The target is a type II toxin-antitoxin system RelE family toxin from Nocardia.

Target sequence: MKYRFEWDPAARRELRAIALADARRILLAITALGEDPYAPELDVRKLTGADELYRLLVGRFRVIYRVDNGILVILVVAVGWRRDIYRGL

Starting binder sequence: MSREDIEFHLAIAYILAGLAEERLERFEERGGEPTERERRRVRNMIAFGASLMEQARELRERLAQ

Backbone model:
């Protein structure tokens, strides 16, 4: 696997709070990021207005992350339900 | 920097190990050879879990010092 993962404290708490079946789906998709975070089959998008932030969609969940190509690290910033986006509006 | 961080890394590594095991069992049940994509996905899940285990070990060593 090309990239190593680091996790912000918030992302760790959020992922631990997710039901096992959903966490398994999220981790399967995150494994693909570690091979190639730019692979065209991944449902990713660069977030407007935020330097080097990306969003991976996994069903009803989103994974927010940064990519540091200088040290080959993916920093997971947040993991949450798409519903939580609407709560923040 | 805590025992919570160690527990997180171990928990995620355990989940990835389960995912890899399930895929290997499906290959055996199917009886055919896995494709290169299927092999790579399993290898990457194992590598991801191993990296998390190593990070947990490093964190544990720092706490013991």
């Amino acid at each position: 696997m090309k990239y190593r993962f680091e996790w912000d404290p918030a992302a760790r708490r959020e992922l631990r709070a997710i039901a096992l079946a959903d966490a398994r789906r999220i981790l399967l998709a995150i494994t693909a990021l570690g091979e190639d975070p730019y692979a065209p089959e991944l449902d990713v998008r660069k977030l407007t207005g935020a330097d080097e932030l990306y969003r991976l969609l996994v069903g009803r969940f989103r994974v927010i992350y940064r990519v540091d190509n200088g040290i080959l690290v993916i920093l997971v910033v947040a993991v949450g339900w798409r519903r939580d986006i609407y709560r923040g509006l | 920097m805590s025992r919570e961080d160690i527990e997180f890394h171990l928990a995620i590594a355990y989940i990835l190990a389960g995912l890899a095991e399930e895929r290997l069992e499906r290959f055996e049940e199917r009886g055919g050879e896995p494709t290169e994509r299927e092999r790579r996905r399993v290898r990457n899940m194992i590598a991801f879990g191993a990296s998390l285990m190593e990070q947990a070990r490093e964190l544990r060593e720092r706490l013991a010092q």

All structures and binding outcomes described here were computed with a model, not measured.

Trial 1 introduced F48Y, and predicted affinity fell sharply. Phe48, in the binder's second helix, had rested against the target's Met1, Phe5, Ile30 and Thr31. Tyrosine gained a hydrogen bond to target Trp7 but lost touch with Ile30. In this largely nonpolar site, the new bond may not have repaid the cost of accommodating a hydroxyl group.

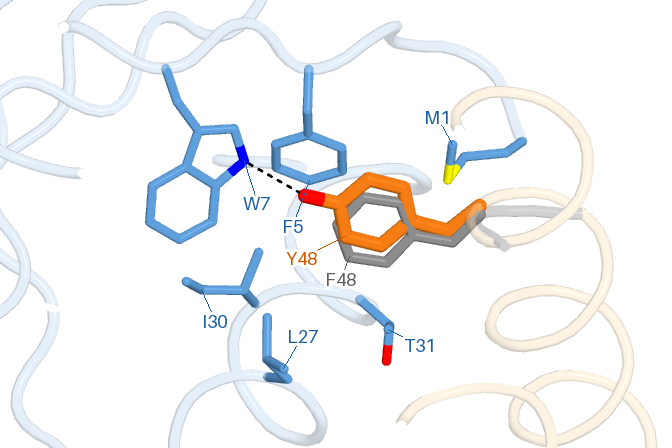
F48Y beside target Met1, Phe5, Trp7, Ile30 and Thr31, with the old side chain in gray, the new one in orange and target residues in blue. In every panel, a dashed line is a polar contact in that particular model; only those that persist from model to model count as bonds in the text.

In trial 2, F8V+H9Y made the modelled interface deteriorate severely. In the first helix, Phe8 had lain against target Trp7, Arg12, Leu15 and Arg16, while His9 only grazed Trp7. The variant could not be placed reliably on the target. Valine probably could not cover the same surface as the phenyl ring, although Tyr9 may have shared the blame.

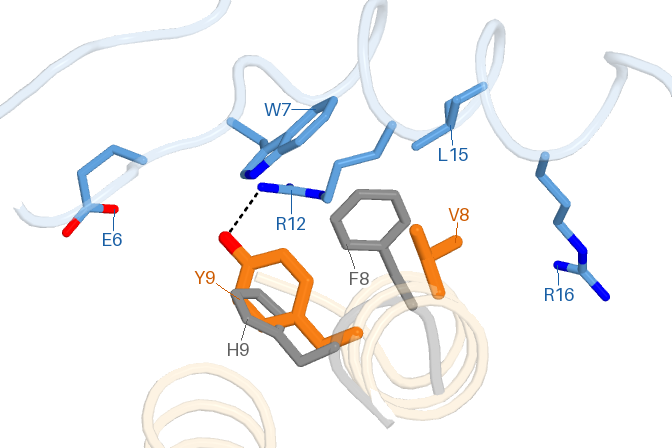
F8V+H9Y with target Glu6, Trp7, Arg12, Leu15 and Arg16.

With A11Y, trial 3 was expected to give a weaker binder. Ala11, in the first helix, had made no consistent contact, and tyrosine reached target Arg16. Aromatic rings often pair well with arginine, so the new contact did not explain the decline.

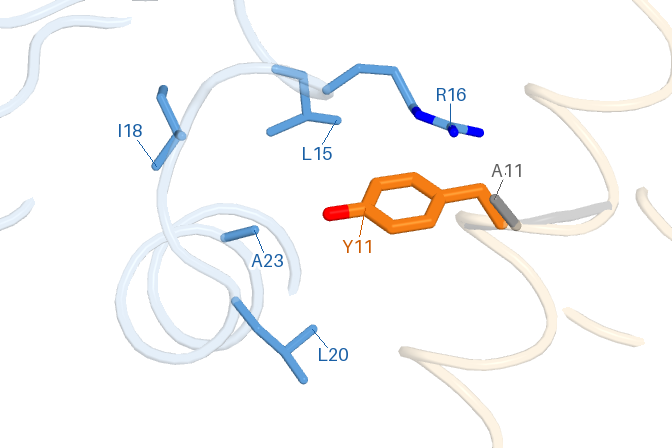
A11Y near target Leu15, Arg16 and Leu20.

Trial 4 tested E22W, and predicted affinity dropped steeply. Glu22, in the first helix, had formed a salt bridge with target Arg24. Tryptophan removed the negative charge, and no dependable binding arrangement emerged, suggesting that the ion pair helped to position the helix.

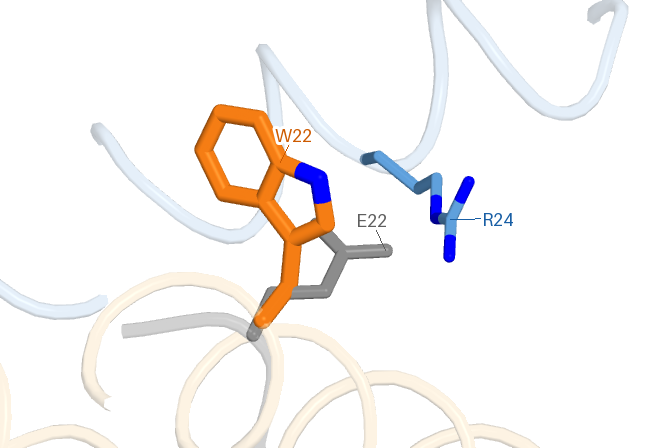
E22W with target Arg24.

The M45Y variant of trial 5 was expected to be a much weaker binder. Met45, in the second helix, had nestled against target Leu28 and Thr31. With tyrosine there, the model found no convincing complex. A rigid ring with a polar tip may have fitted poorly where an aliphatic chain had lain.

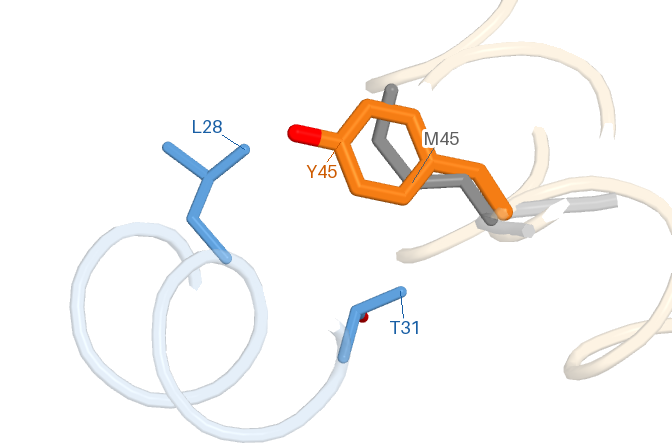
M45Y with target Leu28 and Thr31.

Trial 6 combined N44A+M53R, and the modelled interface improved. Both positions lay in the second helix. Asn44 had hydrogen-bonded to target Glu35, whereas alanine simply sat against that residue. Neither methionine nor arginine at position 53 engaged the target consistently. Alanine favors helices more than asparagine does, and arginine suits an exposed surface, but neither mutation could be credited separately. Both were carried forward in the new baseline.

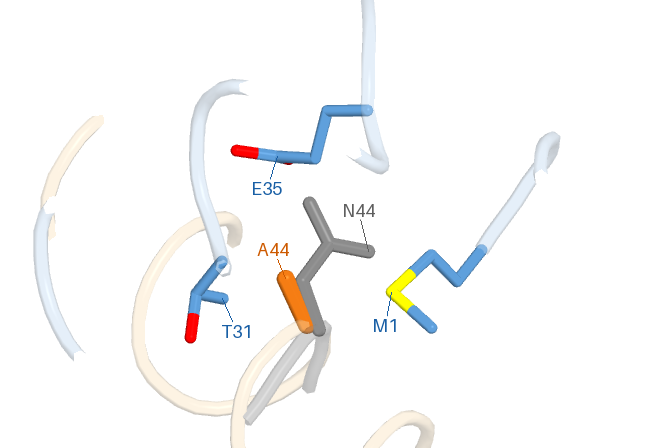
N44A with target Met1, Thr31 and Glu35.

In trial 7, A11W left predicted affinity essentially unchanged, and the baseline was kept. Ala11 had only brushed target Arg16 in this background, while tryptophan lay against both Leu15 and Arg16. Binder Ile12 traded its contact with target Leu15 for one with Trp7, and the salt bridge from binder Arg40 to target Glu35 disappeared. Gains and losses may have cancelled. Since this larger ring was tolerated, size alone was unlikely to explain the earlier result with tyrosine.

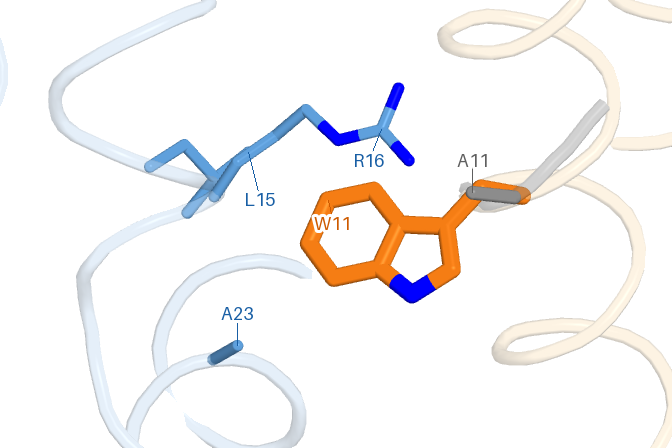
A11W with target Leu15, Arg16 and Ala23.

Trial 8 brought E22P+A44P, and the modelled interface deteriorated badly. Glu22 had paired with target Arg24 and Ala44 had touched target Glu35, but the variant had no trustworthy placement. Proline lacks the backbone NH needed for helical hydrogen bonding, so the mutations may have distorted both helices as well as removing a charge.

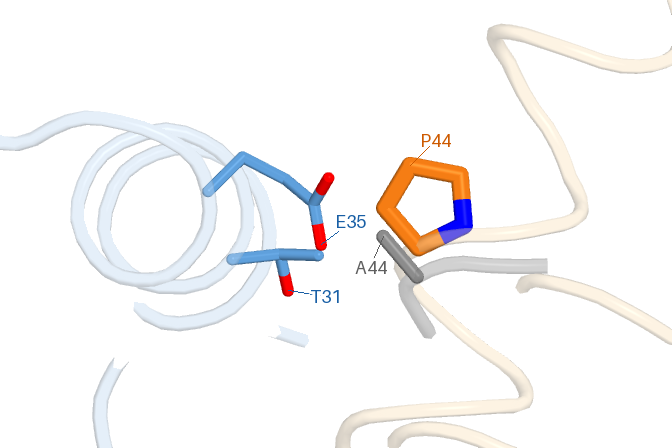
A44P with target Thr31 and Glu35.

Trial 9 returned to F48Y on the updated baseline, and predicted affinity fell a long way. Tyrosine again gained a hydrogen bond to target Trp7 and gave up Ile30. The bridge between binder Arg40 and target Glu35 was also lost, as was a hydrogen bond from binder Gln55 to the backbone of target Phe5. The same result in two backgrounds strengthened the inference that the hydroxyl did not suit this site.

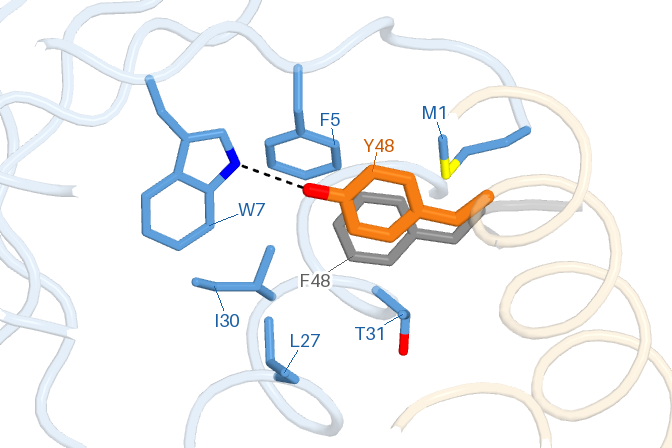
F48Y with target Met1, Phe5, Trp7, Leu27, Ile30 and Thr31.

F48V, in trial 10, was expected to produce a far weaker binder. No reliable complex was obtained once the ring spanning target Met1, Phe5, Ile30 and Thr31 was gone. Valine is nonpolar but short and β-branched. Together with the tyrosine results, this suggested that the site needed both the reach of a ring and a nonpolar tip.

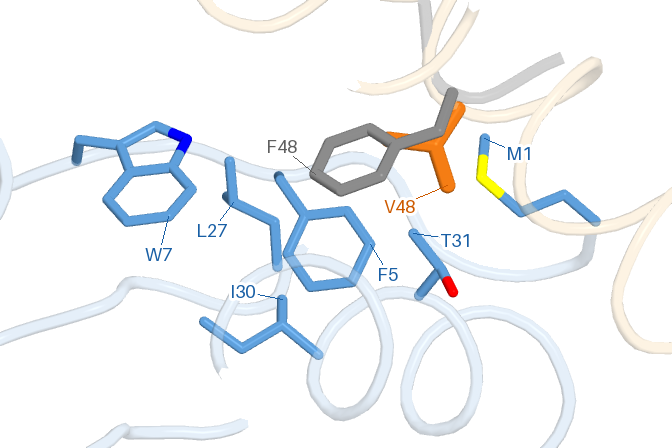
F48V with target Met1, Phe5, Ile30, Thr31 and their neighbors.

For H9F+T35S in trial 11, the modelled interface deteriorated markedly. Phenylalanine at position 9 skimmed target Trp7 much as histidine had, and position 35, in the binder's connecting loop, made no regular contact with either side chain. Binder Arg40 lost its bridge to target Glu35, but that had also happened without penalty in trial 7. The contacts did not account for so large a change.

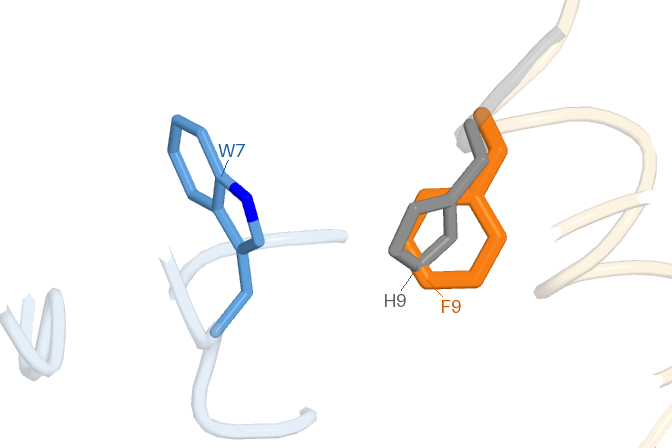
H9F with target Trp7.

Trial 12 made L16M, and predicted affinity held about level, leaving the baseline in place. Leu16, in the first helix, had lightly touched target Leu27 and Thr31, and methionine settled more firmly against Leu27. However, binder Ile12, Ile15 and Arg40 lost their respective contacts with target Leu15, Arg24 and Glu35. The flexible side chain seemed to redistribute the packing without improving it.

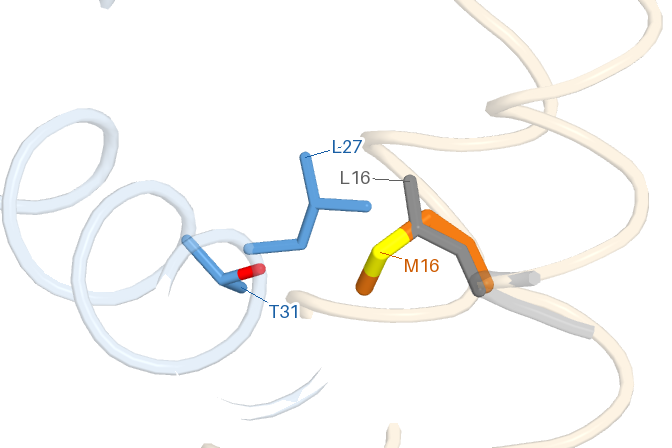
L16M with target Leu27 and Thr31.

In trial 13, F8W+E22W sent predicted affinity sharply down. Binder Trp8 kept phenylalanine's partners, target Trp7, Arg12, Leu15 and Arg16, but Trp22 found no lasting contact to replace the bridge to Arg24. Binder Ile12, Ile15 and Arg40 lost the same contacts as in trial 12. E22W had been very damaging alone and could have explained the result, so the effect of tryptophan at position 8 remained unresolved.

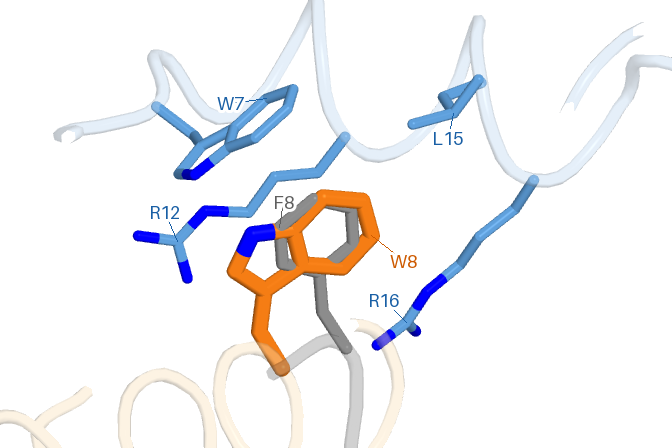
F8W with target Trp7, Arg12, Leu15 and Arg16.

Trial 14 applied E22P alone, which was expected to give a weaker binder. The salt bridge to target Arg24 vanished, and proline made no consistent contact in its place. Two very different replacements had now been unfavorable here, pointing to the lost charge as a shared cause. The decline was milder than in trial 8, implying that A44P had added to the damage there.

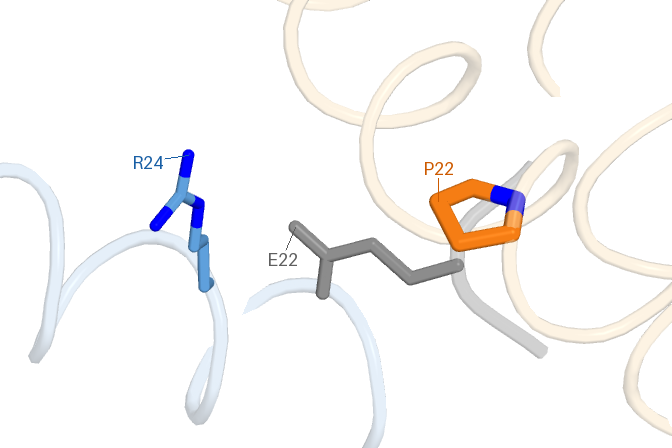
E22P with target Arg24.

With A11P+Q55Y in trial 15, the modelled interface deteriorated greatly. Ala11 had been at the fringe of target Arg16, while Gln55, in the second helix, had leaned against target Arg4 and hydrogen-bonded to the backbone of Phe5. The variant's position on the target was uncertain. Proline may have disrupted the first helix, or tyrosine may have failed to replace the amide's bond to the target strand.

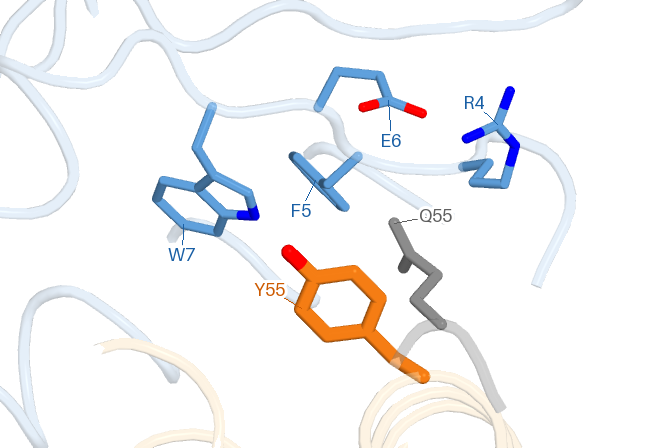
Q55Y, with the variant superimposed on the earlier design's pose, beside target Arg4, Phe5, Glu6 and Trp7.

Trial 16 introduced M45L, and predicted affinity rose. Leucine touched the same target residues as methionine, Leu28 and Thr31, so the gain presumably came from fit. Leucine has fewer rotatable bonds to immobilize and, unlike the tyrosine tried earlier, is compact and wholly nonpolar. The improvement came despite the loss of the bridge between binder Arg40 and target Glu35. M45L joined the baseline.

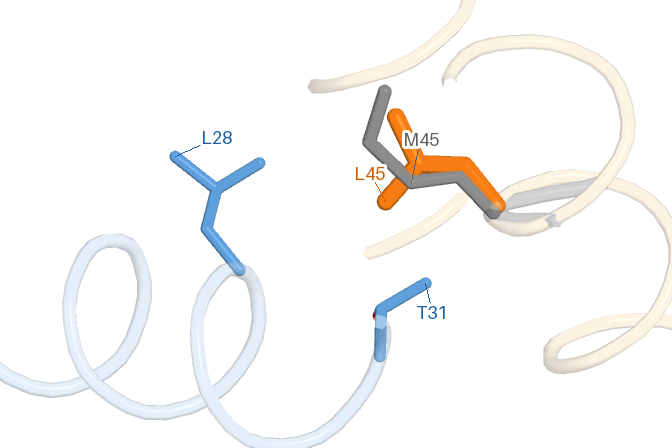
M45L with target Leu28 and Thr31.

The A44Y+S51W variant of trial 17 was expected to be a considerably weaker binder. Ala44 had sat against target Glu35, and Ser51, further along the second helix, had made glancing contact with target Arg4. The model could not settle on a credible complex. Replacing these small side chains with bulky rings may have kept the helix from lying close, though either mutation could have been responsible.

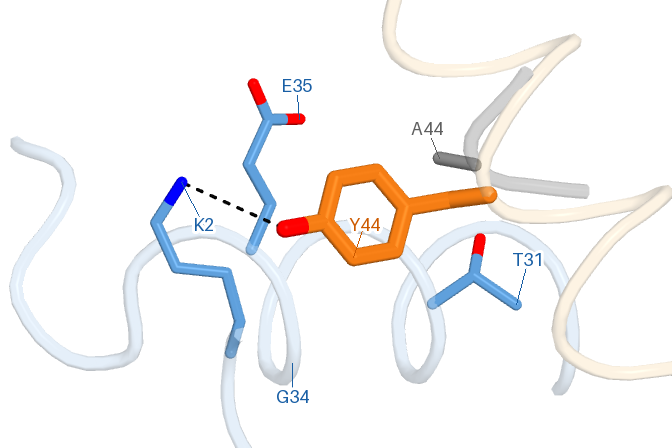
A44Y with target Lys2, Thr31, Gly34 and Glu35.

Trial 18 tested S2T, and predicted affinity fell. Neither side chain, at the start of the first helix, had a stable contact with the target. The only contact change was a gain, between binder Gln55 and target Arg4, which left the decline unexplained.

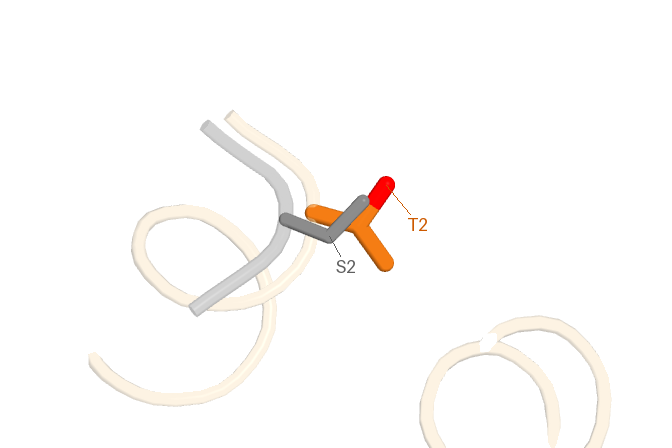
S2T, with no target residue close enough to be drawn.

The best design overall came from trial 16 and carried N44A+M53R+M45L. It was expected to be a much stronger binder than the starting design, and its interface was modelled with confidence.

Final binder sequence: MSREDIEFHLAIAYILAGLAEERLERFEERGGEPTERERRRVRALIAFGASLREQARELRERLAQ

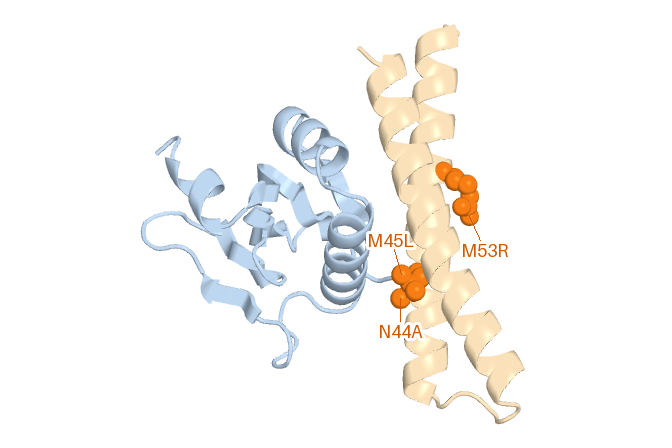
The final complex, with the target in pale blue, the binder in pale orange and the side chains that differ from the start as orange spheres.

Against this target, the predictions favor a nonpolar core flanked by acidic residues. On the binder's first helix, Phe8 covers target Trp7, Arg12, Leu15 and Arg16, while the aliphatic Ile12, Ile15 and Leu19 follow target Leu15, Leu20, Arg24, Leu27 and Leu28. Binder Asp5 and Glu22 pair with target Arg12 and Arg24. Of these positions, 22 has the clearest evidence behind it, while 5, 12, 15 and 19 were never varied.

On the second helix, the predictions favor phenylalanine at 48 for the site around target Met1, Phe5, Trp7, Ile30 and Thr31, and leucine at 45 against Leu28 and Thr31. They also favor a small alanine at 44, adopted together with arginine at 53, and the salt bridge to target Glu35 appears dispensable. They argue against tyrosine or valine at 48, tyrosine at 45, removing the charge at 22 and placing proline within the helices. Bulky rings at 44 and 51 are suspect, though tested only together, and added contacts at 11 or 16 brought no predicted gain.